Substitutions in a nanobody against a bacterial HEAT repeat protein

The target is a bacterial HEAT repeat domain-containing protein.

Target sequence: MYCFRQDNRIEKKTIMNLQTEINKILEDIIKEKREFVPYKQILRISELLLKSNDDEILEYHFSLLKLNIDATLYHHLFEDFEKRPFSIIEPFLLKKLHDERDIFLLGEAIQLLGSIGSNKVLPYVREHIKSKDKNIRERCIIVLGWMGNKDDLPILNDRLQNDTDDELRGDAATAMRQIWFAKRATAEDILPYLYHSVVKETAEETLSSIIIVIQDLLQRKFGLQECINEGIITGDPVKAKEKVIKALKL

Starting nanobody, with both chains numbered sequentially: QVQLVESGGGSVQAGGSLRLSCAASGVLSRLVYAGWFRQAPGKQREFVAAIDVEKDSTYYADSVKGRFTITRDNAKNTMYLQMDSLKPEDTAVYYCNAYLLDWSKRIEEYWGQGTQVTVSS

Predicted structure:
Amino acid sequence: MYCFRQDNRIEKKTIMNLQTEINKILEDIIKEKREFVPYKQILRISELLLKSNDDEILEYHFSLLKLNIDATLYHHLFEDFEKRPFSIIEPFLLKKLHDERDIFLLGEAIQLLGSIGSNKVLPYVREHIKSKDKNIRERCIIVLGWMGNKDDLPILNDRLQNDTDDELRGDAATAMRQIWFAKRATAEDILPYLYHSVVKETAEETLSSIIIVIQDLLQRKFGLQECINEGIITGDPVKAKEKVIKALKL
Amino acid sequence: QVQLVESGGGSVQAGGSLRLSCAASGVLSRLVYAGWFRQAPGKQREFVAAIDVEKDSTYYADSVKGRFTITRDNAKNTMYLQMDSLKPEDTAVYYCNAYLLDWSKRIEEYWGQGTQVTVSS
Repeated sequence: MYCFRQDNRIEKKTIMNLQTEINKILEDIIKEKREFVPYKQILRISELLLKSNDDEILEYHFSLLKLNIDATLYHHLFEDFEKRPFSIIEPFLLKKLHDERDIFLLGEAIQLLGSIGSNKVLPYVREHIKSKDKNIRERCIIVLGWMGNKDDLPILNDRLQNDTDDELRGDAATAMRQIWFAKRATAEDILPYLYHSVVKETAEETLSSIIIVIQDLLQRKFGLQECINEGIITGDPVKAKEKVIKALKL
Repeated sequence: QVQLVESGGGSVQAGGSLRLSCAASGVLSRLVYAGWFRQAPGKQREFVAAIDVEKDSTYYADSVKGRFTITRDNAKNTMYLQMDSLKPEDTAVYYCNAYLLDWSKRIEEYWGQGTQVTVSS
């Protein structure tokens, strides 16, 4: 991008006007304590944000990701980053991996880099998947599920066996399934890890995740079902564990 | 890859009723929000009704309050819009909309292709 000094002054005034208009919309939403954000206002915020790719707008847009106003607004703010040119947004987000001090926003940068398909995030993810911060570990597991391969299965297995958080142990199994869906690993590559975990695991949320993945890889049921409207796994994971162990002679 | 499919549209006389359905299919995800929008020829798409699943609350545009009712049936993965006391100004293409939380903790937005509702005088 070629920039002239006169263009910088005009662009800076335009950027301030964009931010002012967006802030007014957000203030109105907050002041009125609305139970949902009108879709028309969400689209207007997106339109205004996407009028510029200047670093000042990128910083502003990135800061909005931690607003905890509404799930639909958050979705559009995140999606709007993905609409920006890859050649602009990848370097911006990679810089955030080094500079961002807010742990939530650091996690957003990790996950955004994964969502835009940046291979350059993978070394960071492999290095930080054991972070003391649960949010960072979670984002790393997610990105490995999206972009990892067979060689990342031992890293995911370490999280499956040893993460202190039962949800993240289950997420590691789900990430292995994502690698399998993408054909970057086979069922034979994954199943031994899951068999070992299912025998040892006692947390019901983790068991549900492990067994659902086993069911998909084997194309066989052991009493659990994923449900779209509830976004949860139904069935008794303790009984399913007993069925798996007995049927597979583990 | 979730797909939303609307049905139940058609033509009706003013004062009549229609029931729209929106069926969801695809990869398992947790429903966060579901709603209906409509777009009349030459107009912008406008909000009609919504369910916020987390708050267990329903919302309606002023123009349809008391006449339209949004409901869902979790067992059938289906959302409904019951439209009573229909007026010619309700004529539009009606779209269902949903936000789903996937395994990666991302919220994804989906739209149906739309179903035509025509209310004649």

Nothing here is measured; every structure and every effect on binding is a model's prediction.

With E108R, predicted binding comes out stronger than for the starting design. This position in the binder's CDR3 loop lies at the edge of the interface, where glutamate grazes target His75 and arginine grazes His75 and Trp146. Such faint contacts explain little, but the site is rich in acidic residues, so shedding a negative charge may help. The variant becomes the current lead.

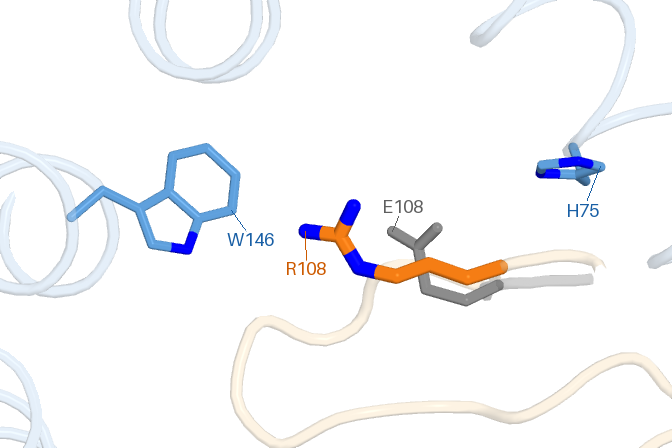
E108R beside target His75 and Trp146, with the old side chain gray, the new one orange and target residues blue. Only one of the repeated predictions is pictured each time, with dashes for its possible hydrogen bonds; the discussion ignores those that don't recur across predictions.

The predicted effect of D52N is to strengthen binding. Asp52, in the binder's CDR2, sits close to the like charge of target Asp70. Asparagine is similar in size but neutral, and rests against target Phe36. Binder Ser57 also gains a hydrogen bond to target Glu35, while binder Asn74 loses its bond to target Glu230. Relief of repulsion is the likely benefit, and D52N joins E108R in the current lead.

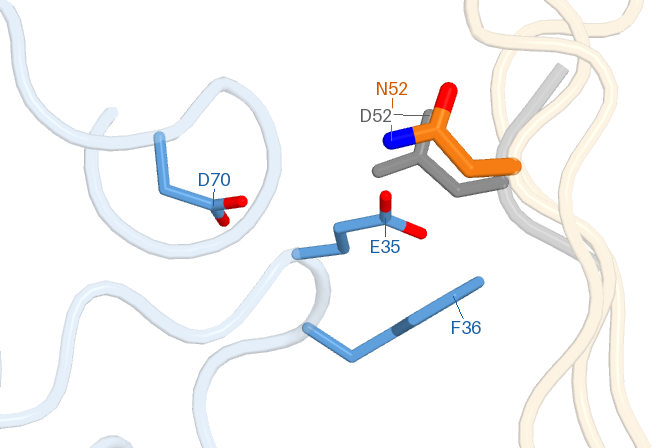
D52N with target Glu35, Phe36 and Asp70.

In variant E109T, modelled binding is greatly diminished. Glu109 of CDR3 hydrogen-bonds to target Tyr39 and lies against Tyr39 and His75, though near the like charge of target Glu79. The shorter threonine makes hydrogen bonds with His75 and Glu79 but gives up Tyr39, and binder Tyr33 parts from target Thr72. Reaching Tyr39 appears to be worth more than escaping the repulsion, and Glu109 stays.

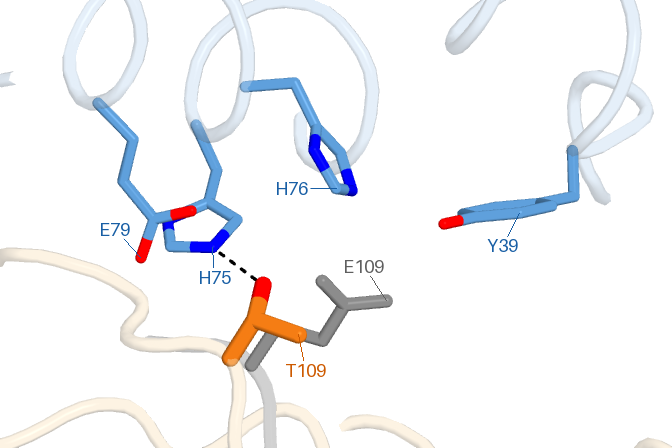
E109T with target Tyr39, His75, His76 and Glu79.

Relative to the current lead, R30S makes the computed interaction neither stronger nor weaker. Arg30 of CDR1 leans on target Glu230 and Gly231, whereas serine finds no lasting partner. The arginine's contacts seem to contribute little, but the lead is unchanged.

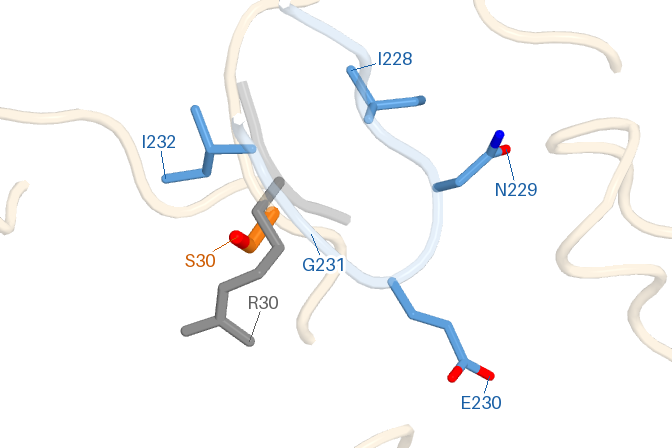
R30S beside the target stretch from Ile228 to Ile232.

With Y59W, expected binding comes out about equal to that of the current lead. Either aromatic side chain at this CDR2 position lies against target Phe36, and the larger ring system picks up no new partner. Tyr59 is kept.

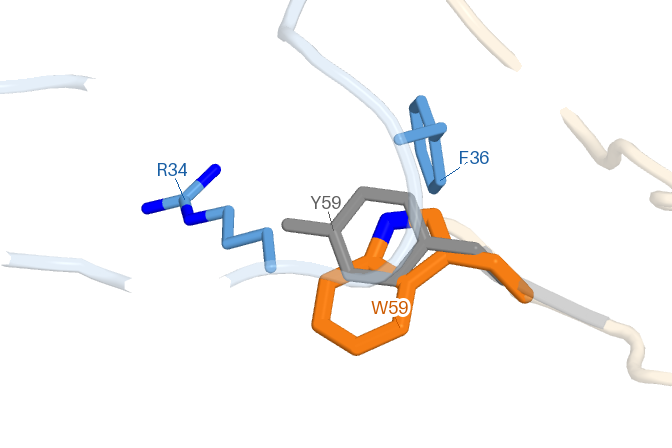
Y59W with target Arg34 and Phe36.

What W103S does to predicted binding is weaken it severely. Trp103 of CDR3 nestles against target Ile142, Thr174, Ala175 and Gln178. With serine, the nanobody cannot be placed reliably on the target. The broad indole probably serves as an anchor that a small polar group cannot replace, and the lead retains it.

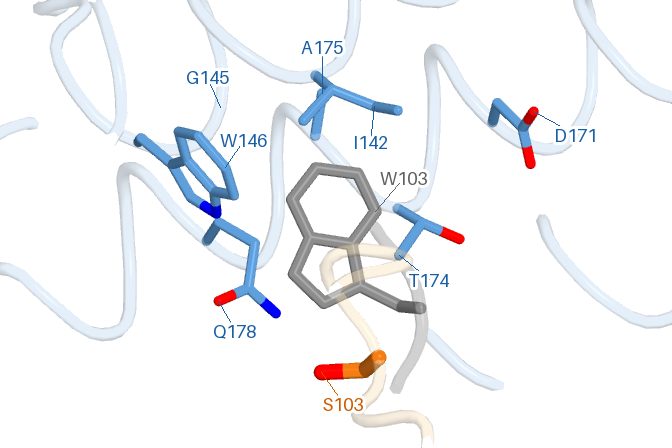
W103S laid onto the earlier design's pose, among target residues including Ile142, Thr174, Ala175 and Gln178.

Variant Y33Q shows enhanced binding in the prediction. Tyr33 of CDR1 touches target Phe36 and Thr72 and hydrogen-bonds to target Asp70. Glutamine keeps the packing and loses the hydrogen bond, so the contacts do not explain the gain; a slimmer, more flexible side chain may simply fit more easily. Y33Q is carried forward, making the current lead Y33Q/D52N/E108R.

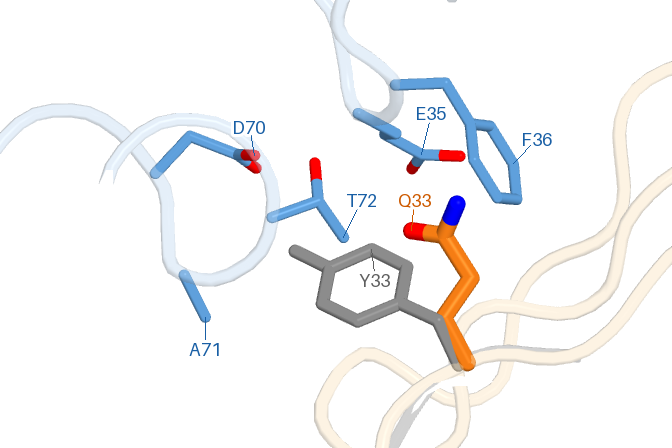
Y33Q among target residues including Phe36, Asp70 and Thr72.

Compared with the current lead, S104G makes the modelled interaction weaker. Ser104 of CDR3 fits against target Ile142 and Trp146, while its backbone hydrogen-bonds to target Gln111. Glycine keeps only the backbone bond. Elsewhere, binder Leu28 and Lys55 lose touch with target Glu226 and Glu35, respectively, although binder Asn74 gains a hydrogen bond to target Glu230. Lost packing and a looser loop are plausible causes, and serine stays.

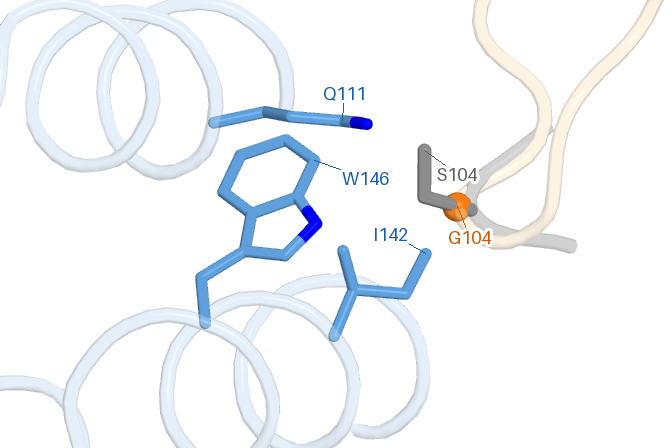
S104G with target Gln111, Ile142 and Trp146.

With R108K, computed binding comes out level with the current lead. Lysine keeps the positive charge and the glancing contact with target His75, but no longer reaches Trp146. Binder framework residues Asn74 and Asn77 gain hydrogen bonds to target Asn229 without evident benefit. The substitution is not adopted.

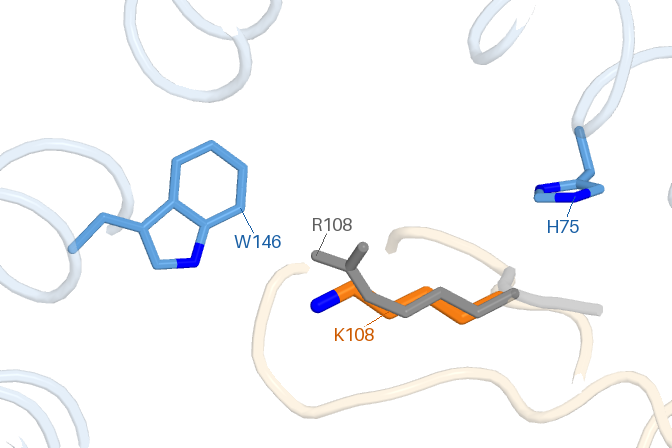
R108K with target His75 and Trp146.

The expected effect of S104L is to weaken binding sharply. Where the binder's serine sits against target Ile142 and Trp146 and bonds to Gln111, leucine yields no dependable arrangement of the complex. Taken with the glycine variant, this suggests a tight space that rewards a small side chain and cannot admit a bulky one. Ser104 remains.

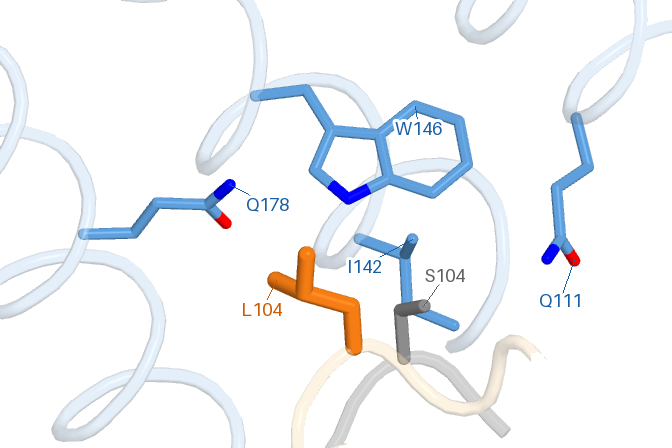
S104L with target Gln111, Ile142, Trp146 and Gln178.

In variant S57K, predicted binding is preserved. Ser57 of CDR2 hydrogen-bonds to target Glu35, and lysine instead lies along that residue and forms a salt bridge with it. The cost of desolvating and ordering a long charged side chain may cancel the attraction. The lead keeps serine.

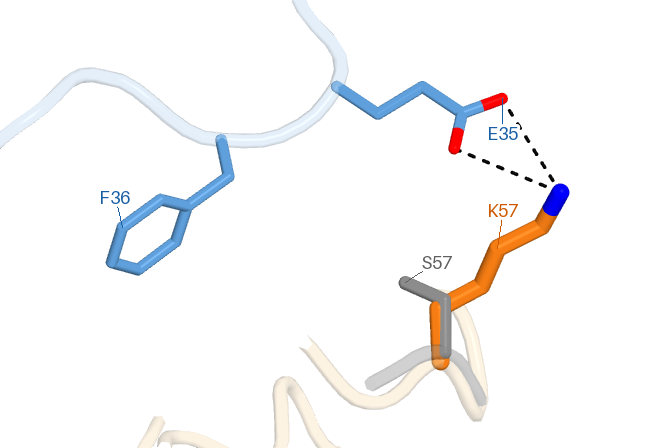
S57K with target Glu35 and Phe36.

Relative to the current lead, V27M leaves the modelled interaction about as strong. Valine and methionine at this CDR1 position both merely brush target Ile228, so the added length finds no new surface. Val27 is retained.

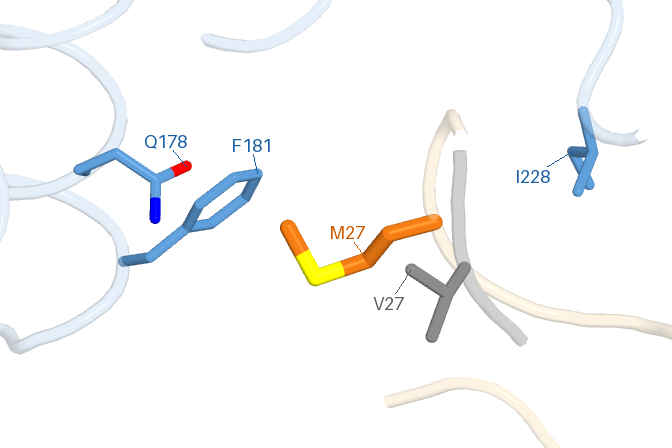
V27M with target Gln178, Phe181 and Ile228.

With V27Y, predicted binding comes out much the same as for the current lead. Tyrosine trades valine's faint contact with target Ile228 for packing against target Phe181. Binder Leu31 gains a backbone hydrogen bond with target Asn229, and binder Asn74 bonds to target Glu230. Extra contacts on this flank seem to count for little, and valine stays.

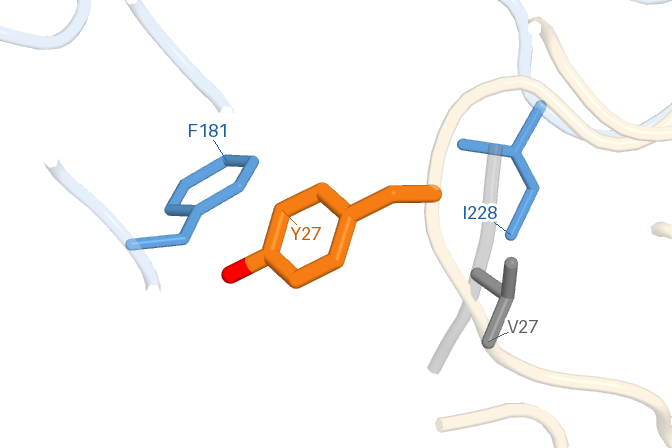
V27Y with target Phe181 and Ile228.

What R108I does to computed binding is leave it essentially as is. Isoleucine skims target His75 and loses arginine's light touch on Trp146, while binder Asn77 gains a hydrogen bond to the backbone of target Asn229. Since arginine, lysine and neutral isoleucine fare alike, the earlier gain probably comes from removing glutamate, with no need for a positive charge. Arg108 is kept.

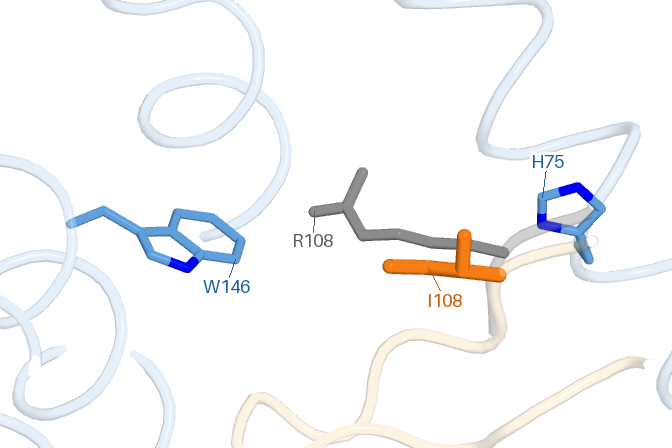
R108I with target His75 and Trp146.

Variant N52L shows preserved binding in the model. In the current lead, binder Asn52 only grazes target Glu35, whereas leucine settles against Glu35 and Phe36. That an amide and a hydrocarbon serve equally supports the inference that losing aspartate's charge is what matters here. Asn52 remains.

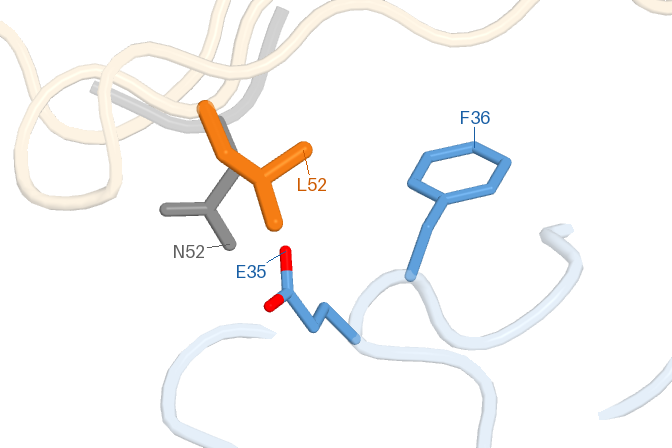
N52L with target Glu35 and Phe36.

Against the current lead, I107F makes the predicted interaction far weaker. Ile107 of CDR3 fits against target Ala71 and His75, and its backbone hydrogen-bonds to His75. Phenylalanine keeps that bond and the Ala71 contact but loses the packing against His75. The change in contacts is small for so large a penalty; a rigid, flat ring may suit this surface less well than a compact branched chain. Ile107 stays.

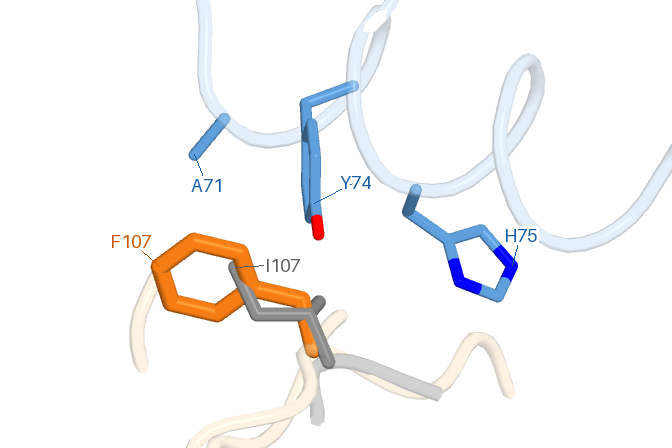
I107F with target Ala71, Tyr74 and His75.

The best design overall is Y33Q/D52N/E108R. It is predicted to bind far better than the starting nanobody, with moderate confidence in the modelled interface.

Final sequence: QVQLVESGGGSVQAGGSLRLSCAASGVLSRLVQAGWFRQAPGKQREFVAAINVEKDSTYYADSVKGRFTITRDNAKNTMYLQMDSLKPEDTAVYYCNAYLLDWSKRIREYWGQGTQVTVSS

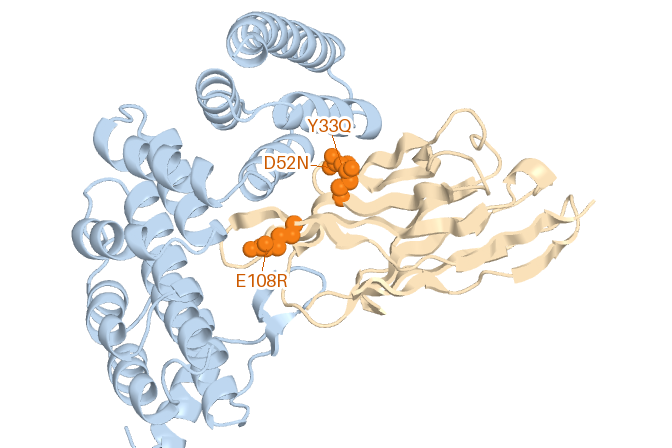
The whole final complex, with the target pale blue, the binder pale orange and the side chains of Y33Q/D52N/E108R as orange spheres.

The predictions favor a binder whose CDR3 carries the interface through close fit. They call for a large aromatic at 103 against target Ile142, Thr174, Ala175 and Gln178; a small serine at 104 beside target Trp146; a branched isoleucine at 107 on target Ala71 and His75; and a glutamate at 109 that reaches target Tyr39. Binder Lys105 forms salt bridges with target Glu138, Glu167 and Asp171, binder Arg106 pairs with target Glu82, and binder Tyr99 lies on target Thr72, His75 and His76, although no variant tests their importance.

Around this core, the predictions favor glutamine over tyrosine at binder position 33, a neutral side chain at 52, and a neutral or positive one at 108. Positions 27, 30, 57 and 59 tolerate the substitutions tried without gaining from them. The changes to avoid are acidic residues at 52 and 108, shrinking Trp103 or Glu109, removing or enlarging the side chain of Ser104, and an aromatic ring at 107.